Side-chain replacements in a minibinder against a thioredoxin domain-containing protein

The target was a thioredoxin domain-containing protein from Microbacterium chengjingii.

Target sequence: MKLVLYTSAFCAPCAAARRAVADVQNLVPWVTSIERDVVAHETHAEADGISSTPTLLILSPSGREVFRAEGAPRTDQLLTAVALHRDAA

Starting minibinder sequence: NKHNYRHFSFEEILAALQAFLEGRPTDRRDIADVFLQHIDDPGLARRIRRGLAAAAGGDERLKRRYLRLFRITFDNVKALHRAAEARQ

This is the structural model for those sequences.
């Protein structure tokens, strides 16, 4: 299970989103995460249909998108989504 | 002259935005100033979008990159500006 956080320049709520992802990783050590700047990772951002930042995706172990949130997610919201999709393929 | 007394031609604005949207080195303060000087001017935003589309030179993938990234960035700058105004 992988968290992908899309960020960009001038994005005030991106700092809060980074903290929420870091908190989830600390509490759920088997979850991995990556941050992608939409300019630096433009091809990925286009393929994932990113239209705003921050946007957070949760990917299953096979790389399938199982969760998407636009805006800075709360830590409790992310923990709930991780638990809900823990067994996804 | 003092802070924020920099004038940009339209051609300089387009060149700076192209570099920024392509991930090339830019002065982030200059990019912010371009947006802030014209934040409530829909004619400028339209003119910039047309200029970026023309700069793509018929490359549809590059055109989509410029326009998508310009919209994301401009929306972020507008949100920052509105938050700053609300605190005054």
């Amino acid at each position: 299970m992988k968290l992908v956080l899309y960020t960009s320049a001038f994005c005030a709520p991106c700092a809060a989103a980074r903290r929420a992802v870091a908190d989830v990783q600390n509490l759920v050590p088997w979850v991995t995460s990556i941050e992608r700047d939409v300019v630096a990772h433009e091809t990925h951002a286009e393929a994932d249909g990113i239209s705003s930042t921050p946007t957070l995706l949760i990917l299953s172990p096979s790389g399938r998108e199982v969760f998407r949130a636009e805006g800075a997610p709360r830590t409790d919201q992310l923990l709930t989504a991780v638990a809900l999709h823990r067994d996804a393929a | 002259n003092k802070h924020n007394y920099r004038h940009f031609s339209f051609e300089e604005i387009l060149a700076a935005l192209q570099a920024f949207l392509e991930g090339r080195p830019t002065d982030r303060r200059d990019i912010a100033d371009v947006f802030l000087q014209h934040i409530d001017d829909p004619g400028l935003a339209r003119r910039i979008r047309r200029g970026l589309a023309a700069a793509a030179g018929g490359d549809e993938r590059l055109k989509r990159r410029y326009l998508r990234l310009f919209r994301i960035t401009f929306d972020n700058v507008k949100a920052l500006h509105r938050a700053a105004e609300a605190r005054q």

All structures here were predicted, and every binding outcome was computed from them rather than measured.

(1) The first mutant replaced binder Leu69 with Asn, and predicted binding went down sharply. In the parent sequence, Leu69 lay on helix 4 against the target's Val38 and Val39, whereas the mutant could not be placed on the target with confidence. A polar amide was probably a poor partner for these nonpolar side chains.

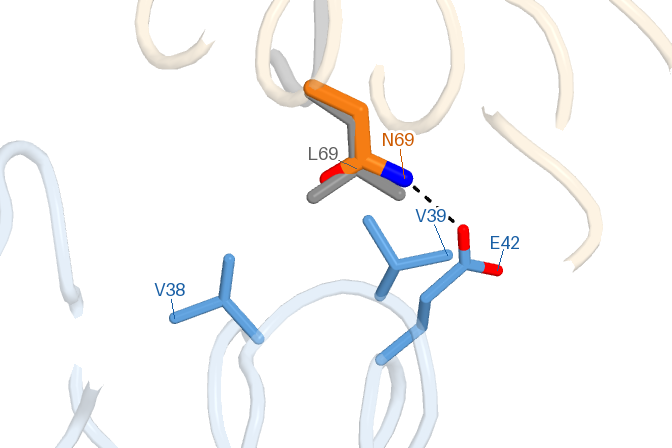
Leu69 to Asn near target Val38, Val39 and Glu42, with the old side chain in gray, the new one in orange and target residues in blue. Throughout, dashed lines are the polar contacts of just the one model drawn; a bond that most other predictions lack is treated as absent in the text.

(2) When Ile72 to Glu was introduced into the parent sequence, modelled binding declined steeply. Ile72, also on helix 4, had rested against target Ser51, and no reliable complex emerged without it. Burying a carboxylate is costly unless a partner compensates for the lost water, which may explain why Glu could not stand in for a hydrocarbon here.

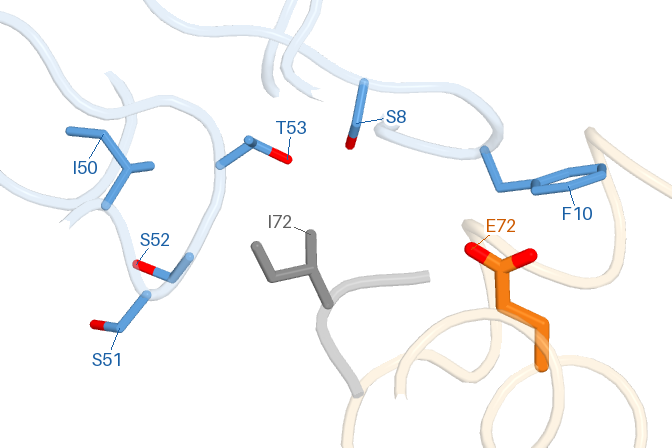
Ile72 to Glu, overlaid on the parent's pose, with target Ser8, Phe10 and Ile50 to Thr53.

(3) With Arg68 changed to Gln, the predicted affinity of the binder fell by a large margin. From helix 4, Arg68 had lain against target Glu46 and formed a hydrogen bond to the backbone of target Ile50. Gln kept that bond but lost the contact with Glu46. The backbone bond was therefore not enough, and the reach or positive charge of Arg beside the acidic residue appeared to matter.

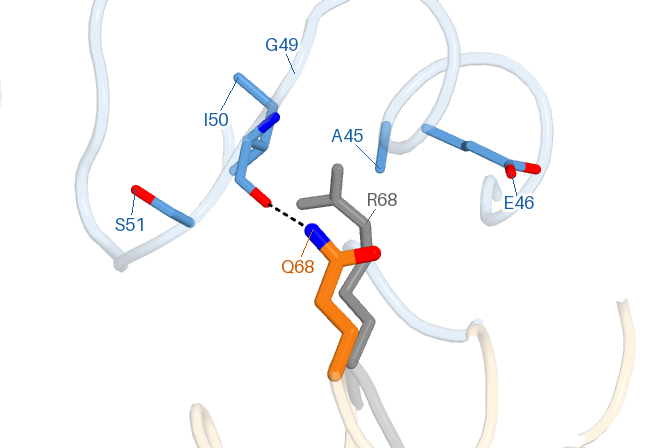
Arg68 to Gln with target Ala45, Glu46, Gly49, Ile50 and Ser51.

(4) In silico, a mutant combining Arg28 to Trp with Asn76 to Glu bound far less well than the parent sequence. Arg28, on helix 2, had touched target Phe10. Asn76, on helix 4, had made hydrogen bonds to the target's Ser8, Thr53 and Ala9 backbone while lying against Phe10 and Cys11. The mutant had no dependable binding pose. Glu lacks the amide's ability to donate hydrogen bonds and could have disrupted this network, but the bulky Trp might equally have contributed.

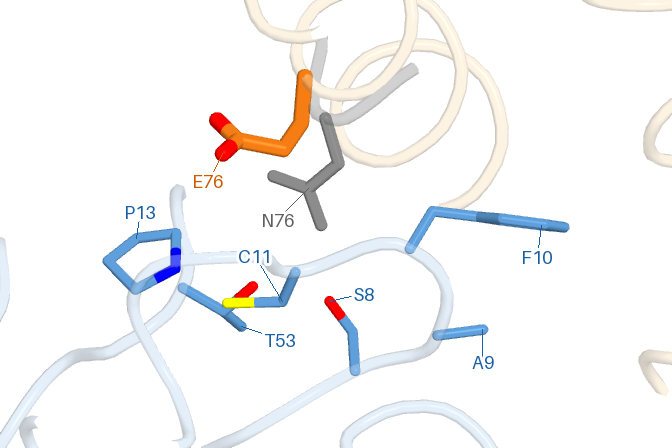
Asn76 to Glu, overlaid on the parent's pose, with target Ser8 to Cys11, Pro13 and Thr53.

(5) On replacement of Leu80 with Val, predicted binding stayed about where it was. Leu80, farther along helix 4, had sat against target Phe10 and Ala12, which the shorter Val only grazed. Close packing at this position seemed to contribute little. The parent sequence was retained.

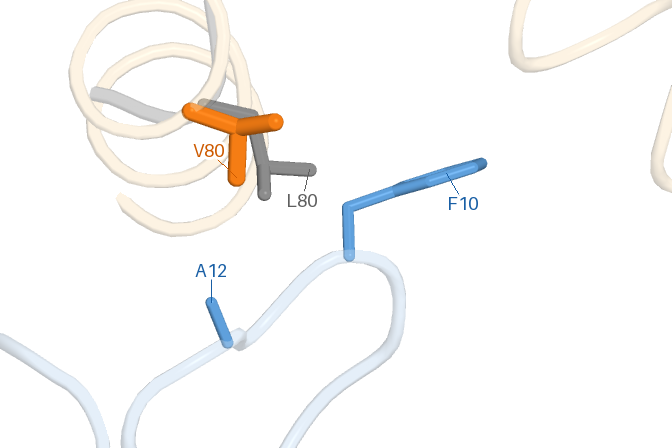
Leu80 to Val with target Phe10 and Ala12.

(6) When Asn76 to Gln was introduced, computed binding deteriorated greatly. Gln still lay against target Phe10 and Cys11 and formed a hydrogen bond to the Thr53 backbone, but the bonds Asn had made to Ser8, the Thr53 side chain and the Ala9 backbone were gone. Both residues carry an amide, so the extra methylene probably put that group out of register. A need for a short side chain would also fit the earlier result with Glu.

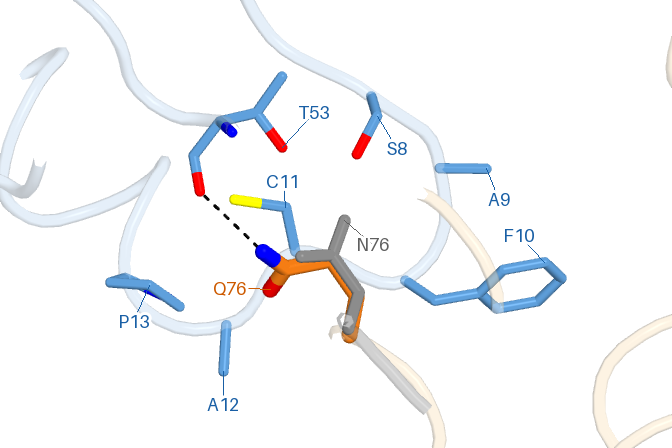
Asn76 to Gln with target Ser8 to Pro13 and Thr53.

(7) With Glu11 exchanged for Met, the expected affinity dropped heavily. Binder Glu11, on helix 1, had made no persistent contact with the target, yet the mutant yielded no trustworthy complex. The contacts did not explain this result, although an effect on the binder's own fold was possible.

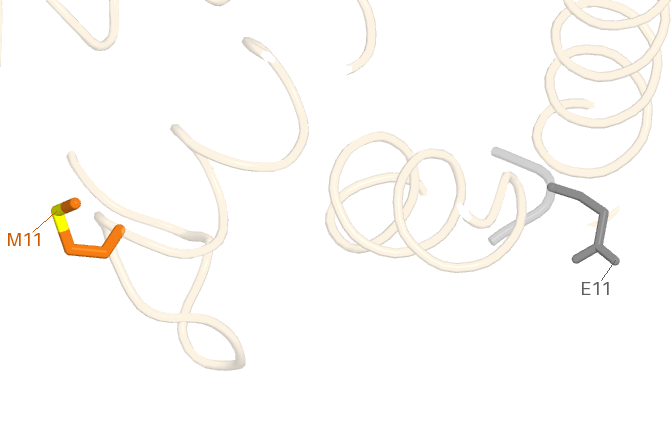
Glu11 to Met, overlaid on the parent's pose, with no target residue near enough to be drawn.

(8) The Leu69 to Ile mutant was computed to be on par with the parent sequence. Ile remained against target Val39 but gave up the contact with Val38. Set beside the result with Asn, this suggested that nonpolar character mattered more at position 69 than the exact branching. The replacement was not carried forward.

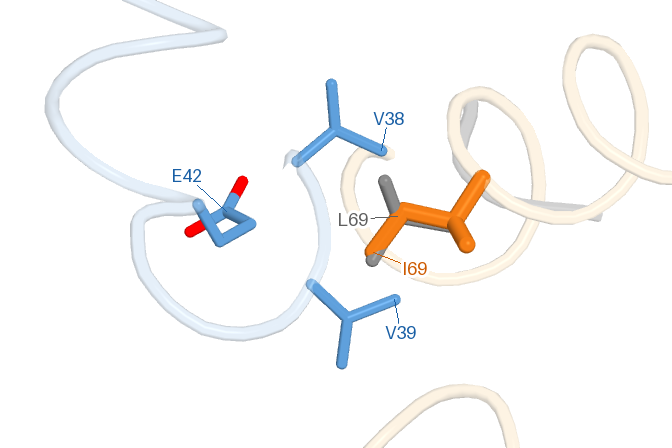
Leu69 to Ile with target Val38, Val39 and Glu42.

(9) For Gly23 to Val together with Arg64 to Glu, predicted binding went down markedly. Gly23, in a binder loop, had only brushed target Val39, while Arg64 on helix 4 had formed a salt bridge with target Glu46. The mutant's placement was uncertain. Charge reversal could have turned that attraction into repulsion, and Val could have strained a loop that relied on the flexibility of Gly, but the effects could not be separated.

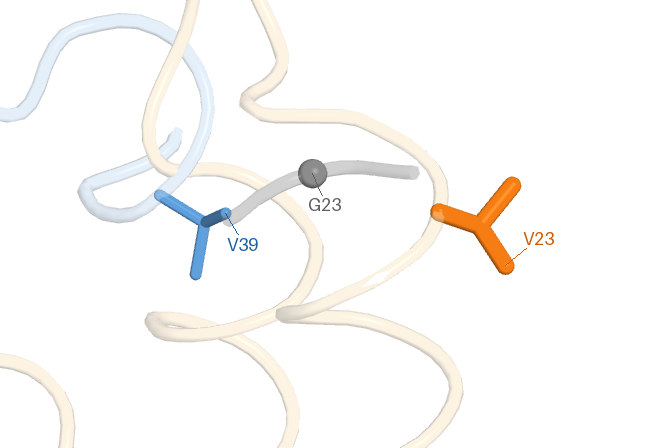
Gly23 to Val, overlaid on the parent's pose, with target Val39.

(10) When Arg71 to Lys and His81 to Arg were introduced together, modelled binding held steady. Both positions lay on helix 4. Arg71 had donated a hydrogen bond to the backbone of target Ser51, which Lys only just reached, and neither residue at position 81 engaged the target consistently. The bond thus appeared dispensable, unless the second replacement offset its loss. The parent sequence was again retained.

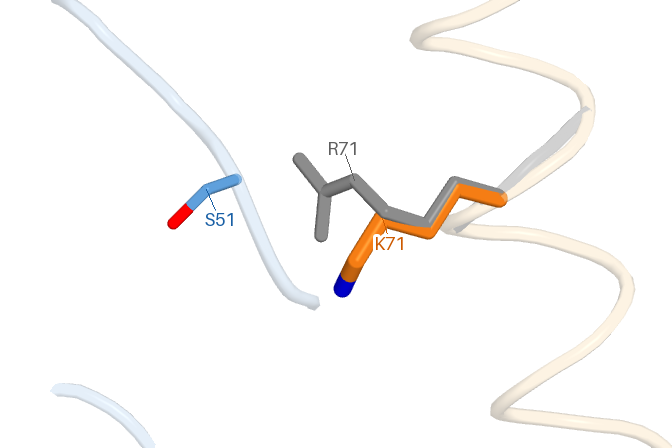
Arg71 to Lys with target Ser51.

(11) With Thr73 replaced by His, the predicted affinity rose. From the middle of the contact face of helix 4, Thr73 had touched only target Phe10, whereas His lay against Ser8, Ala9 and Phe10. The larger, flat imidazole probably covered this target loop more fully, and its polar nitrogens may have suited the neighbouring serine and backbone. The gain came even though binder Leu69 lost its contact with target Val39. This mutant became the parent sequence.

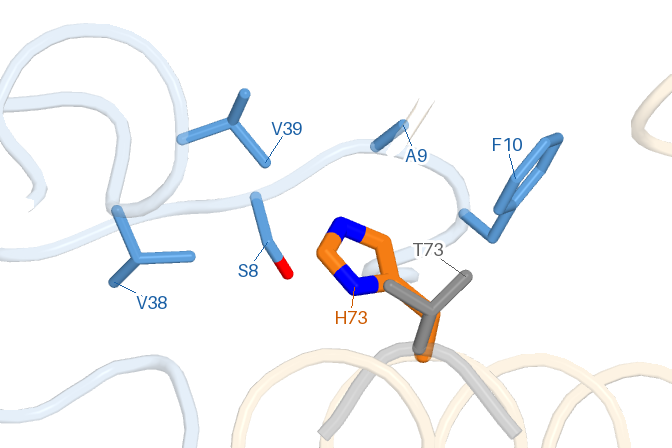
Thr73 to His with target Ser8, Ala9, Phe10, Val38 and Val39.

(12) In silico, combining Arg6 to Lys with Leu69 to Asn left the affinity far below that of the new parent sequence. Arg6, in a binder loop, had had no stable target contact, while Leu69 had still lain against target Val38. No convincing complex was obtained. The first mutant made Asn69 the likelier cause, although this pair alone could not establish it.

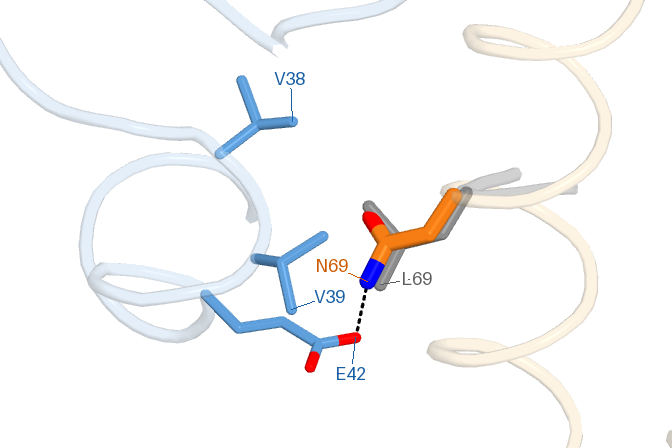
Leu69 to Asn with target Val38, Val39 and Glu42.

(13) For Leu21 to Val paired with Arg65 to Val, computed binding was much weaker. Leu21, on helix 1, had made only glancing contact with target Val39. Arg65, on helix 4, had lain along target Glu42 and formed a salt bridge with it. The mutant could not be positioned reliably. Val cannot pair with a carboxylate and is also less favorable in helices than Leu or Arg, so either replacement might have been responsible.

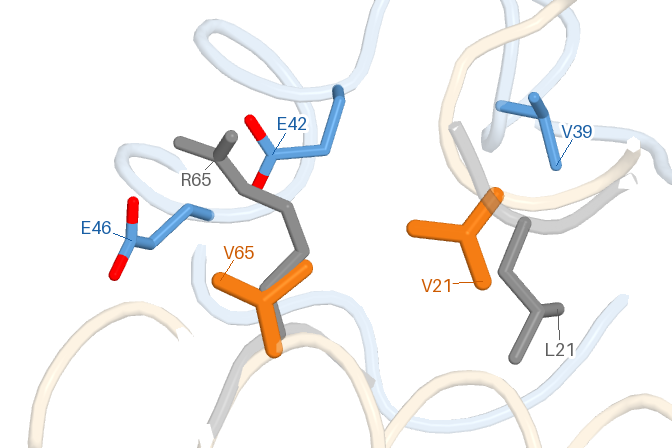
Arg65 to Val and Leu21 to Val, overlaid on the parent's pose, with target Val39, Glu42 and Glu46.

(14) When Leu69 to Asn was introduced alone into the His73 parent sequence, predicted binding declined severely. This time a complex was modelled, in which Asn touched target Val39 and made a hydrogen bond to target Glu42, while the contact Leu had made with Val38 disappeared. Since Ile had also relinquished Val38 without penalty, the loss of hydrophobic character was the more plausible cause. The new hydrogen bond evidently did not compensate.

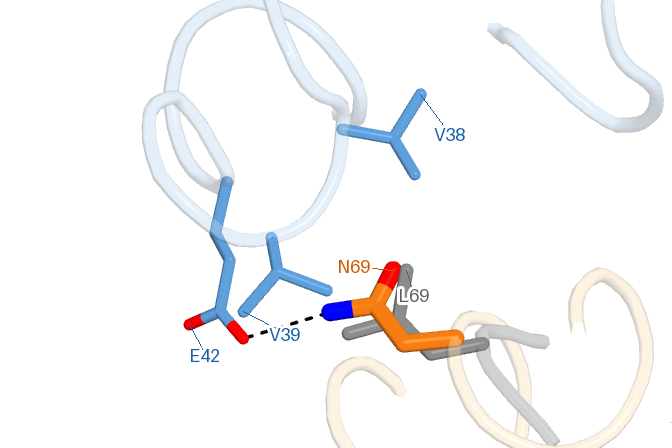
Leu69 to Asn alongside target Val38, Val39 and Glu42.

(15) With Phe20 reduced to Ala, the modelled affinity fell substantially. The aromatic ring had extended from helix 1 to target Ala9 and Phe10. Ala reached neither and only skimmed target Val39. Binder Leu69 regained its contact with Val39, but this apparently could not make up for the nonpolar surface removed from beside Phe10.

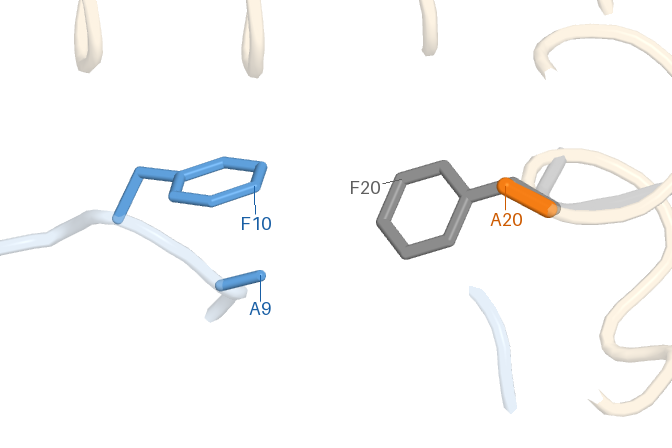
Phe20 to Ala with target Ala9 and Phe10.

(16) A mutant carrying Val34 to Ala and Ala54 to Glu had a computed affinity that improved on the parent sequence. Neither position 34 on helix 2 nor position 54 on helix 3 made lasting contact with the target, before or after, so the contacts did not account for the gain. Ala favors helices more than Val does, and an indirect effect on the fold was conceivable, but neither replacement could be credited alone. Both were carried forward.

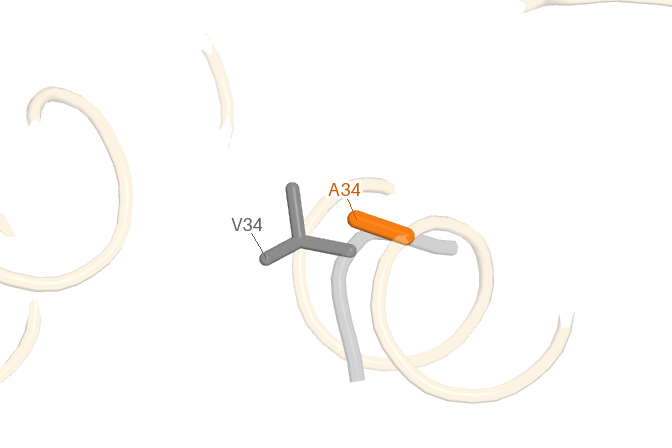
Val34 to Ala, with no target residue near enough to be drawn.

The best design overall thus combined Thr73 to His, Val34 to Ala and Ala54 to Glu. It was predicted to bind far better than the starting design, with a confidently modelled interface.

Final minibinder sequence: NKHNYRHFSFEEILAALQAFLEGRPTDRRDIADAFLQHIDDPGLARRIRRGLAEAAGGDERLKRRYLRLFRIHFDNVKALHRAAEARQ

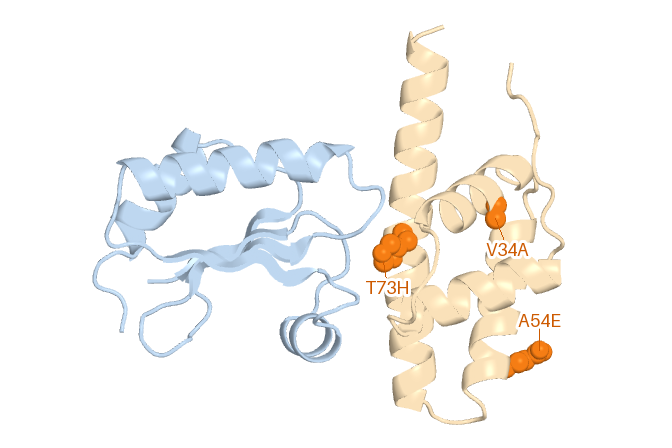
The final complex, with the target in pale blue, the binder in pale orange and the side chains that differ from the start as orange spheres.

Taken together, the predictions favored a binder that enclosed the target's Ser8 to Cys11 loop. In the final model, target Phe10 was surrounded by binder Phe20, Arg28, Ile31, Ala32, His73, Asn76, Val77 and Leu80. The preferred side chains here were a large nonpolar ring at position 20, His rather than Thr at 73, and the short amide of Asn at 76, which bonded to Ser8 and the Ala9 backbone. Hydrophobic residues were favored at position 69, where Leu or Ile faced the target's valines, and at position 72 against target Ser51.

The target's acidic Glu42 and Glu46 appeared to call for long, basic side chains. In the final model, binder Arg65 met Glu42, Arg68 met Glu46, and Arg61 supplied the salt bridge to Glu46 that Arg64 had made at the start. Of these, only Arg68 was tested alone. Positions 71, 80 and 81 tolerated the replacements tried. The predictions argued against Asn at 69, a negative charge at 72, a longer side chain at 76, and shortening Phe20 or Arg68. They also cautioned against treating residues away from the interface, such as Glu11, as free to change.